# Substitutions in a nanobody designed against a Frankiaceae NUDIX hydrolase

The starting design was a 122-residue nanobody (VHH), modelled against a loop-rich surface of a NUDIX hydrolase from Frankiaceae. Nothing was measured in a lab: the structures and the effect of each substitution were all computed predictions.

Starting design: QVQLQESGGGSVQPGGSLTLSCAASGYTDIIDDDGWFRQAPGKENEGVAAIYKEGGSTTYADSVKGRFTISRDNAKDTVYLRMNSLKPEDTAIYYCASVFYLDRGTIFTEYWGQGTQVTVSS

Target: MAVTNNAVIGVALGYIEANPDETDLLRSLIVLALHGPPVVTRSTTPAHVTCSAVLVSPDWRVLQTRRRPARNWRLPGGHIDPEDQSLLGAALRHLATEADIEANGLIPASVLPVDVTAHPIDAVPALSEPEHVHYEATFLLHVDDRTLPEPSGRGISRRWVNLADVRGKLGDKLRLASNRAEV

Computed backbone of the complex, before any changes:
């Protein structure tokens, strides 16, 4: 079953409960989902939902990917498909397709995202896409060791980075999560 | 690094059909999404259709909904625009475009073909 607006509202409310200082950020998404078009549909404006996966090793290194010729390293992630049954499931699919890492052997930290951000997205003239906003839900996943199978796809690079080098709100969220795990 | 070549344009009577092809060459593994545009004489470019590699969904301009179909053959790295029930107002140069996202939605590169003429004359 596709991800519904009600499912997105449920995730947003759960995230707010864990992150009450971010209520204003999620309010706009919830309002859109209550009375608007499907918020997981890529063509939905003024905003729609995307996802990403942050995969951590036991020593809290973070997986990043890069697809050549791009120079920037990033988390696996992207849009929600009609076949996805949850936002977490979408994040796992992107991890599989963009990093060649299958979901077996991965342990989600929660069914709720560890971080949610809003990104302004420029218009894409080649696709007749107007300016809009992505609400990106990031899911934290654990793996037992850093060993990666050989990638099956060409042009995909993968690396582990130190948690200390992950900047911004996501980095802060991950550092808090790592401290709780050490207790 | 990616080159696009359109084909299949030509002249047709109103009500006729044409199928345009857009063959991609070079480092085509990076192509994420594809689209078709048209430019009629004296008018601005108009987006016609788009197809997204992720999920395979499609979008269409209102002026062509129900008459045009975009599709992609990943094995041939080719995008098609099947045009049915053609009208004189469909007369234009048709361009294909492809998008590669360097970052999710914030940084991208566009590739454009050289165009193919479609003429619908009464």
């Amino acid at each position: 079953m596709a991800v519904t607006n009600n499912a997105v509202i449920g995730v947003a409310l759960g995230y707010i409960e864990a992150n009450p200082d971010e209520t204003d950020l999620l309010r706009s998404l919830i309002v859109l989902a209550l009375h608007g078009p499907p918020v997981v549909t890529r063509s939905t404006t003024p905003a729609h939902v995307t996802c990403s996966a942050v995969l951590v090793s036991p020593d809290w290194r973070v997986l990043q990917t890069r697809r050549r010729p791009a120079r920037n390293w990033r988390l696996p992630g992207g849009h929600i498909d009609p076949e996805d049954q949850s936002l977490l499931g979408a994040a796992l699919r992107h991890l599989a397709t963009e990093a060649d890492i299958e979901a077996n052997g991965l342990i989600p930290a929660s069914v709720l995202p560890v971080d949610v951000t809003a990104h302004p997205i420029d218009a894409v003239p080649a696709l007749s896409e107007p300016e809009h906003v992505h609400y990106e839900a990031t899911f934290l996943l654990h793996v037992d060791d850093r060993t990666l199978p050989e990638p099956s796809g060409r042009g995909i690079s993968r690396r582990w980075v130190n948690l200390a080098d992950v900047r911004g709100k996501l980095g802060d969220k991950l550092r808090l999560a790592s401290n709780r795990a050490e207790v | 690094q990616v080159q696009l070549q359109e084909s299949g344009g030509g002249s047709v009577q109103p009500g006729g059909s044409l199928t345009l092809s857009c063959a991609a060459s070079g480092y085509t593994d990076i192509i994420d999404d594809d689209g078709w545009f048209r430019q009629a004489p004296g008018k601005e470019n108009e987006g016609v259709a788009a197809i997204y590699k992720e999920g395979g969904s499609t979008t269409y301009a209102d002026s062509v909904k129900g008459r045009f179909t975009i599709s992609r053959d990943n094995a041939k790295d080719t995008v098609y625009l099947r045009m049915n029930s053609l009208k004189p107002e469909d007369t234009a140069i048709y361009y294909c475009a492809s998008v590669f996202y360097l970052d999710r939605g914030t940084i991208f590169t566009e590739y454009w073909g050289q165009g193919t003429q479609v003429t619908v004359s009464s």

Residues were numbered sequentially along each chain, without an antibody scheme. The nanobody cupped target residues V124 to S128 with F37, A50, A97, V99, F108, E110 and W112. Nearby, its acidic D32, D33 and E54 formed salt bridges with target R67, R42 and R93, respectively. In CDR3, F100 and L102 lay against the target loop from R67 to A70, while R104 reached toward target E136.

Each variant was made from, and compared with, the best design so far, called the parent.

## Y27Q/D32H/E54N

Predicted binding was weaker with Y27Q/D32H/E54N, so the starting design remained the parent. In its CDR1, Y27 had grazed target R68 and D32 had paired with target R67. In CDR2, E54 had paired with target R93 and hydrogen-bonded to target H94. The variant could not be placed reliably. Removing two acids that faced arginines was a plausible cause, although no substitution was isolated.

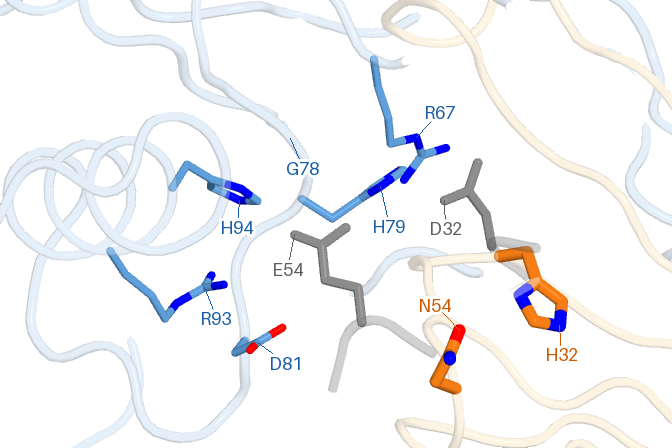
E54N and D32H, laid onto the parent's pose near target R67, R93 and H94, with old side chains gray, new ones orange and target residues blue. In every panel, a dashed line is a polar contact in that particular model; a bond that most other predictions lack is treated as absent in the text.

## L102E

L102E came out ahead in the prediction and became the parent. Leucine and glutamate at this CDR3 position both rested against target A70. Binder F100 now met A70 too, and binder Y101 gained a backbone hydrogen bond to target R67, while framework F37 lost contact with target S128. The glutamate made no salt bridge, but its negative charge may have suited this arginine-rich target loop better than a hydrophobic side chain did.

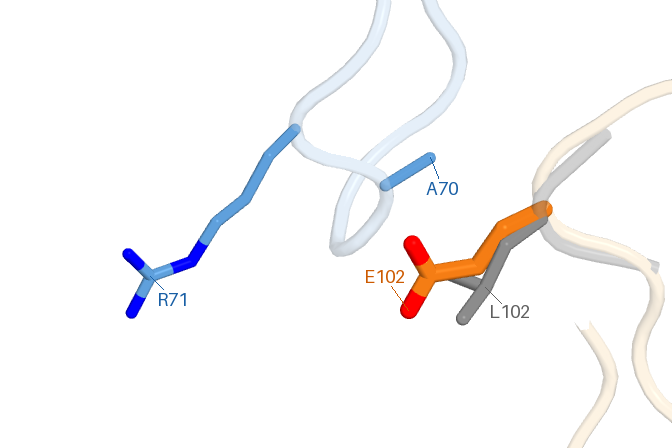
L102E beside target A70 and R71.

## I30F/D33N/I107F

The I30F/D33N/I107F variant ranked far lower and was dropped. In the parent's CDR1, I30 sat against target P69, and D33 paired with target R42 while touching target L127. I107 in CDR3 only brushed target N72. No dependable model of the new complex emerged, so the lost charge, the two larger rings or both could have been responsible.

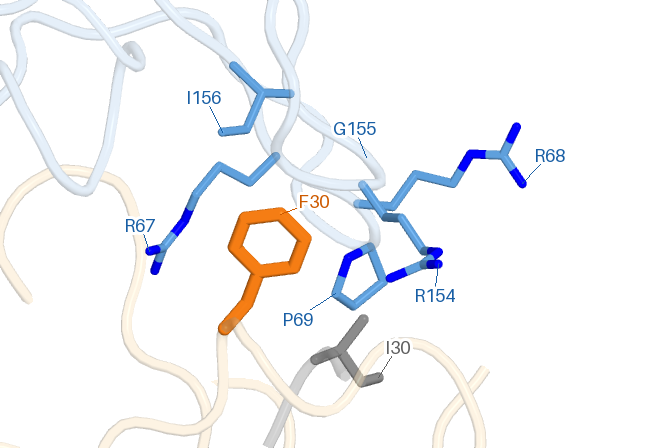
I30F with target R67, R68, P69 and R154.

## E54Y/T59I

E54Y/T59I, both in CDR2, was predicted to be harmful and was not kept. Binder E54 had formed a salt bridge with target R93, despite lying close to the like-charged target D81; the tyrosine merely grazed D81. Binder I59 made fuller contact with target S43 than threonine had, but the backbone hydrogen bond from binder Y101 to target R67 disappeared. The lost polar interactions may have outweighed the added packing.

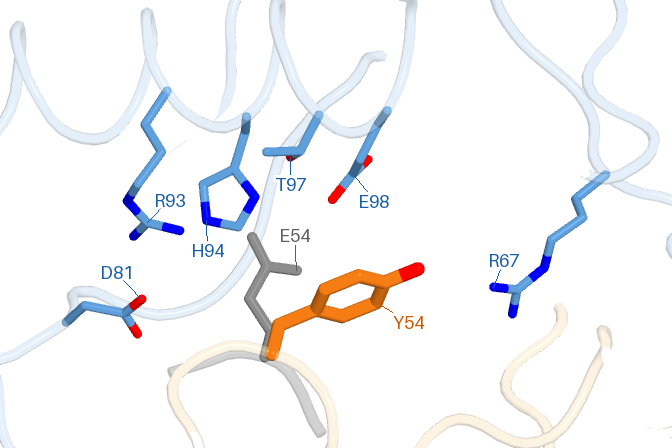
E54Y among target D81, R93, H94 and E98.

## Y52W

Y52W was predicted to be harmless but brought no gain, leaving the parent unchanged. The CDR2 tyrosine had lain against target R42 and hydrogen-bonded to target E129, whereas tryptophan only skimmed target R42 and D81. The hydrogen bond therefore appeared dispensable.

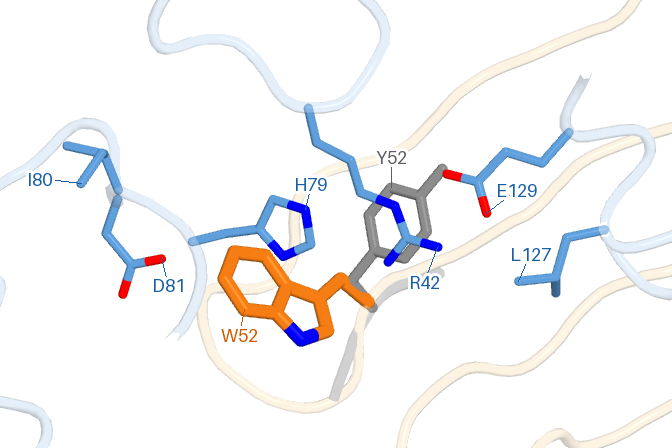
Y52W with target R42, D81, L127 and E129.

## D32S

D32S was predicted to destabilize the complex and was discarded. Serine, short and uncharged, kept no lasting target contact where the CDR1 aspartate had paired with target R67. Binder E54 also lost its bridge to target R93, and binder F100 came away from target R67 and A70. New contacts by binder D29, I30 and R104 apparently did not compensate, suggesting that the charge pair helped hold neighboring loops in place.

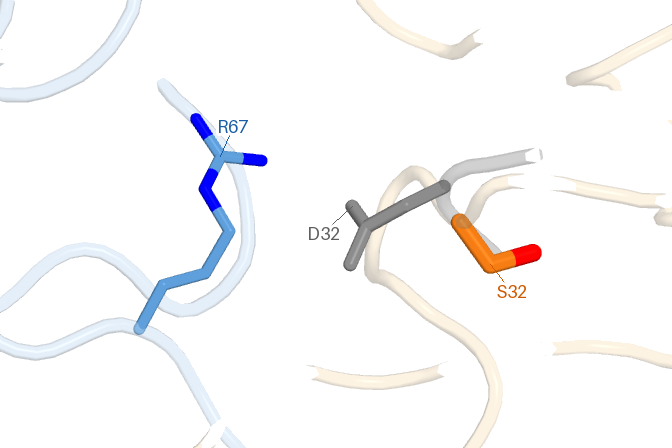
D32S opposite target R67.

## T106P

With T106P the ranking hardly moved, and the parent was retained. This CDR3 threonine had lightly touched target P120 and D122, and proline was similarly peripheral, near target I121 and D122. Proline restricts the backbone, but the loop seemed to accommodate it.

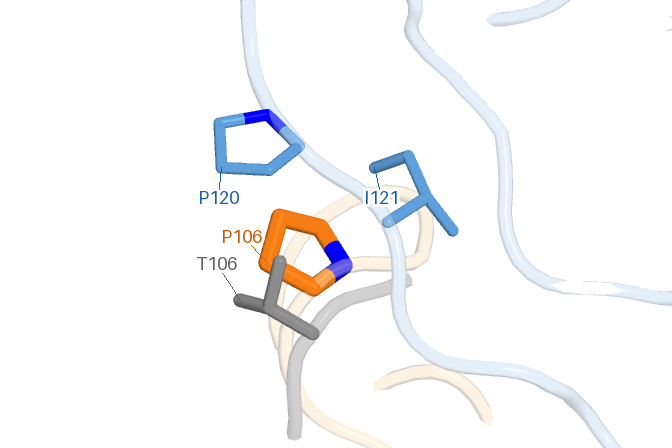
T106P near target P120 and I121.

## Y52R/F108Y

Y52R/F108Y made predicted binding much weaker and was rejected. In the parent, Y52 in CDR2 contacted target R42 and E129, and F108 in CDR3 covered target V124. The variant's placement was too uncertain to interpret. An arginine beside target R42 could have been repelled, and an added hydroxyl could have fitted poorly in a hydrophobic contact, but the two effects were not separated.

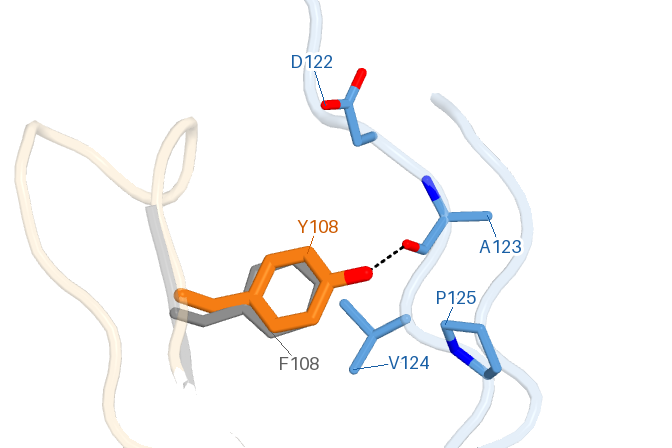
F108Y alongside target D122, A123, V124 and P125.

## D34N/Y52W/I107Q

Together, D34N/Y52W/I107Q ranked higher, and all three were carried forward. In CDR1, N34 grazed target L127 just as aspartate had. In CDR2, W52 gave up tyrosine's hydrogen bond to target E129 and lay across target R42 and S43. In CDR3, Q107 hydrogen-bonded to target N72, which isoleucine had only brushed.

Since Y52W alone had been neutral, the gain probably involved at least one of the other substitutions. The new amide partner for target N72 was one candidate, and an indirect effect of removing the charge at binder position 34 was another.

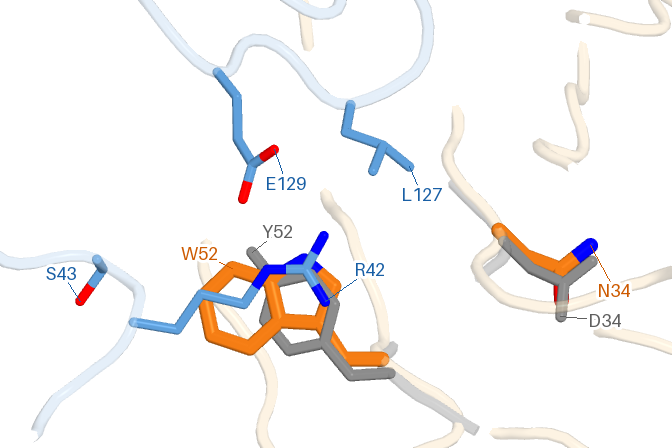
Y52W and D34N with target R42, S43, L127 and E129.

## Y101T/T106R

The CDR3 pair Y101T/T106R came out behind the new parent in the prediction and was set aside. T101 preserved the backbone hydrogen bond to target R67 but lost tyrosine's bond to target R42. R106 reached from a marginal position to pack against and hydrogen-bond with target H119. Binder R104 also gained contacts, while binder E54 lost its bond to target H94. The interactions given up may have mattered more than those added.

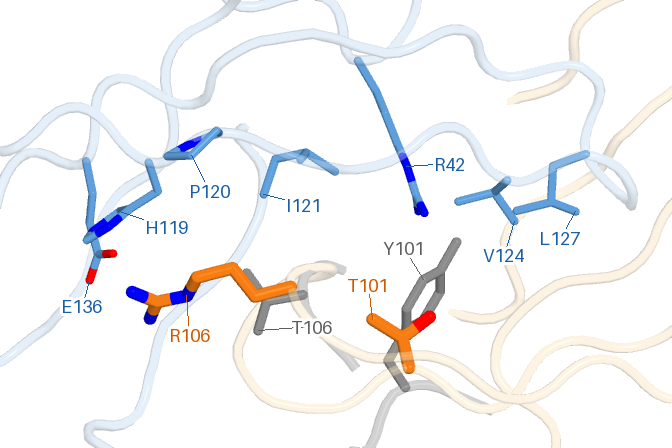
Y101T and T106R with target R42, H119, P120 and I121.

## I30V

I30V left predicted binding about the same and was not adopted. Valine, one carbon smaller, still reached target P69 from CDR1, so either branched side chain seemed adequate. Binder E54 lost its hydrogen bond to target H94 and binder E110 its contact with target P125, at no evident cost.

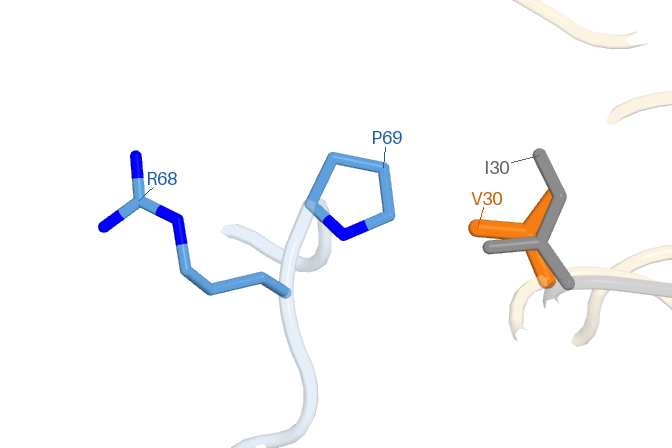
I30V next to target R68 and P69.

## D33Y

D33Y was predicted to be very harmful, and the parent stood. The CDR1 aspartate had formed a salt bridge with target R42 while tucked against target L127. With tyrosine, no trustworthy binding arrangement was found. This single substitution suggested that the site needed a negative charge, a compact side chain or both.

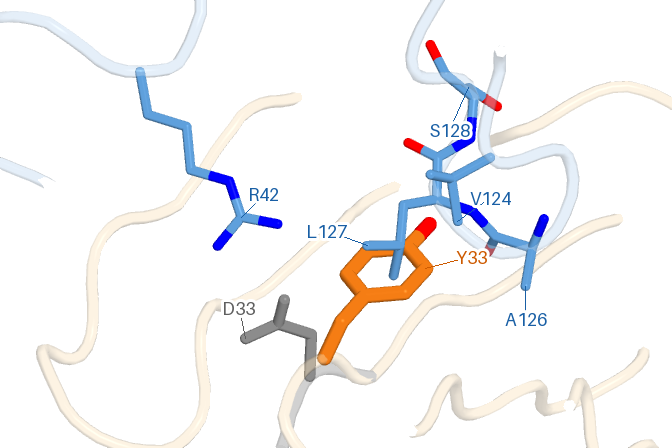
D33Y laid onto the parent's pose, near target R42, V124 and L127.

## Y27G/V99L/D103P

Y27G/V99L/D103P fell far behind in the prediction and went no further. In the parent, Y27 in CDR1 hydrogen-bonded to target R68, V99 in CDR3 nestled against target V124 and L127, and D103, also in CDR3, had no persistent partner. The variant could not be positioned with confidence. A lost bond, crowding by leucine and loop shapes altered by glycine or proline were all possible explanations.

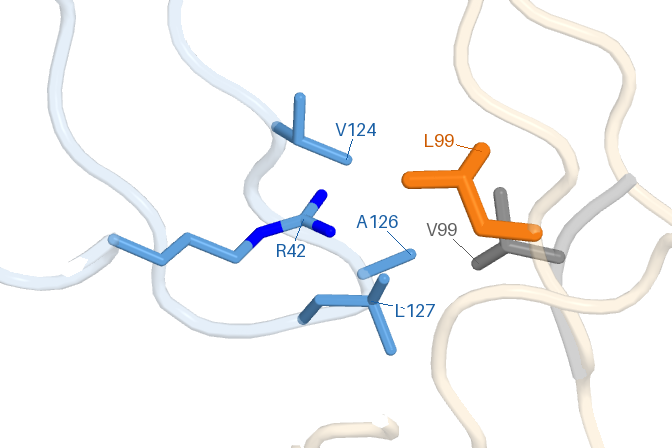
V99L with target R42, V124, A126 and L127.

## D32W

D32W ranked lower, so aspartate stayed. Tryptophan replaced the salt bridge to target R67 with a glancing touch on target P69. Its CDR1 neighbors Y27 and I30 lost their contacts with target R68 and P69, and binder E54 lost its bond to target H94. Both a small and a large neutral residue had now fared worse here, pointing to charge as the useful property.

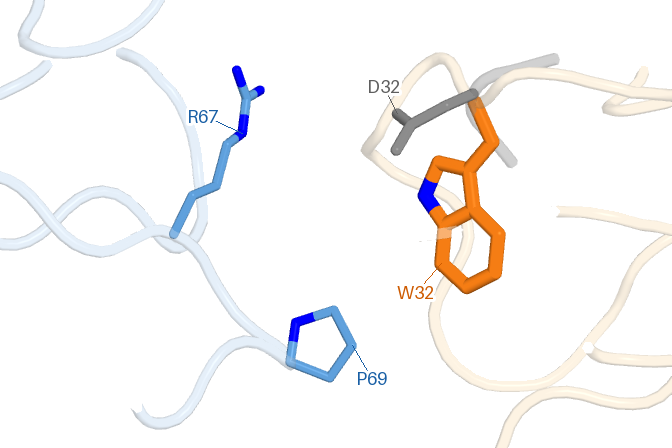
D32W beside target R67 and P69.

## R104G/G105Y

Predicted binding was stronger with R104G/G105Y, which became the parent. In CDR3, R104 had formed a salt bridge with target E136, hydrogen-bonded to the backbone of target L75 and contacted target R74 and G77, but this put its positive charge close to that of R74. Glycine left only a faint contact with R74. Meanwhile, position 105 went from grazing target I121 and D122 to setting a ring against target H79 and H134, with a hydrogen bond to H79. Binder D103 took over from Q107 as the partner of target N72.

Relief of repulsion, new aromatic packing and room freed for the tyrosine could each have contributed; neither substitution was tested alone.

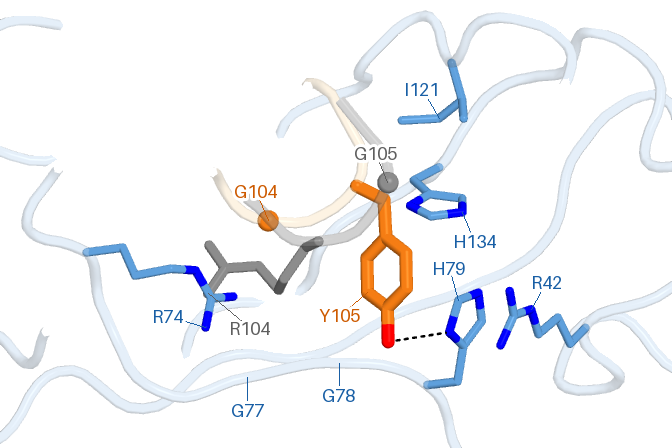
R104G and G105Y among target R74, G77, H79 and H134.

## D33T/G35L/G55P

D33T/G35L/G55P was predicted to destabilize the complex severely and was abandoned. In CDR1, T33 scarcely reached target R42, the aspartate's former salt-bridge partner. L35 in CDR1 and P55 in CDR2 pressed on target L127 and D81, respectively, which the glycines had only skimmed. The nanobody shifted: its D32 left target R67 to join binder E54 in pairing with target R42, and its A50 lost target L127. Added bulk may have displaced the binder, or the unpaired arginine may have drawn in other acids.

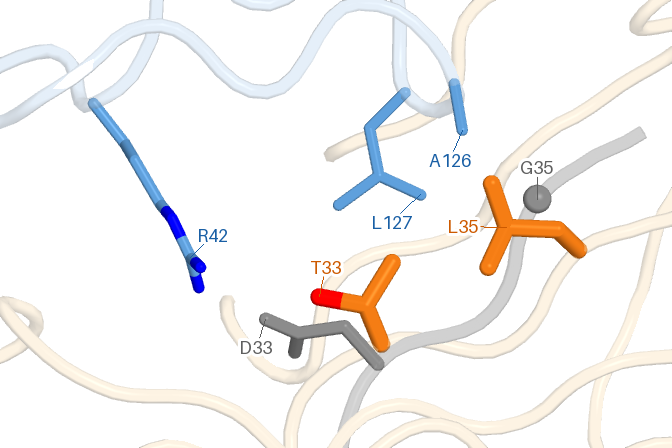
D33T and G35L with target R42, A126 and L127.

## F108H

F108H ranked about level with the parent and was not taken up. Histidine covered target V124 as the CDR3 phenylalanine had, suggesting that a smaller, more polar ring could serve. Binder E54 came near the like-charged target E98, and binder D103 lost its hydrogen bond to target N72, with little net effect.

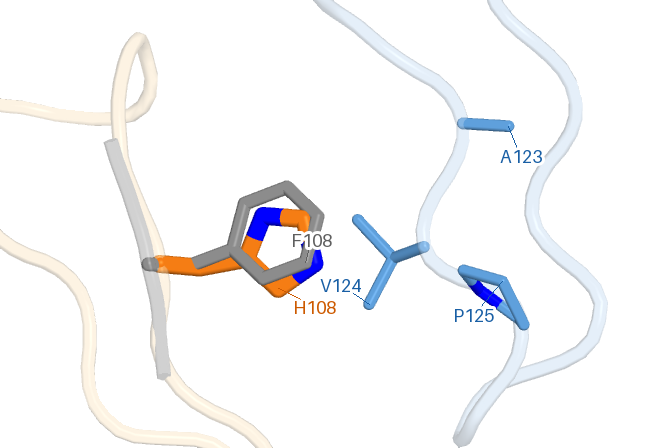
F108H against target A123, V124 and P125.

## D34N/Y52W/L102E/R104G/G105Y/I107Q

The best design carried D34N/Y52W/L102E/R104G/G105Y/I107Q and ranked far higher than the start. Its interface was predicted with moderate confidence.

Final design: QVQLQESGGGSVQPGGSLTLSCAASGYTDIIDDNGWFRQAPGKENEGVAAIWKEGGSTTYADSVKGRFTISRDNAKDTVYLRMNSLKPEDTAIYYCASVFYEDGYTQFTEYWGQGTQVTVSS

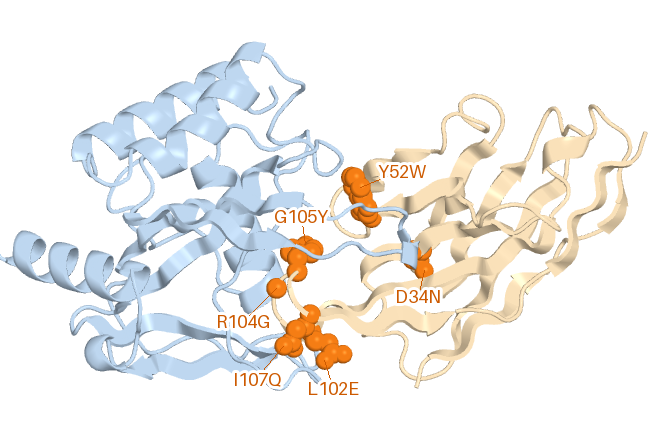
The whole final complex, with the target pale blue, the binder pale orange and side chains that differ from the start as orange spheres.

## What the predictions favored

The clearest preference was for aspartates at binder positions 32 and 33, facing target R67 and R42. Every variant that replaced either ranked lower, and far lower for position 33. Binder E54 opposite target R93 and Y101 opposite target R42 also looked worth keeping, although they were changed only in combinations.

The target stretch from V124 to L127 was held by small hydrophobic binder residues A50, A97 and V99, together with F108, E110 and W112. In CDR3, the predictions favored glutamate over leucine at 102, and glycine at 104 together with a tyrosine at 105 against target H79 and H134. The binder tolerated valine at 30, tryptophan at 52, proline at 106 and histidine at 108, while amides at 34 and 107 were favored as a set with W52.

The main thing to avoid was removing an acid paired with a target arginine. More tentatively, the predictions argued against positive charge beside target R42 or R74, and against extra bulk at binder positions 35 and 99, next to target L127.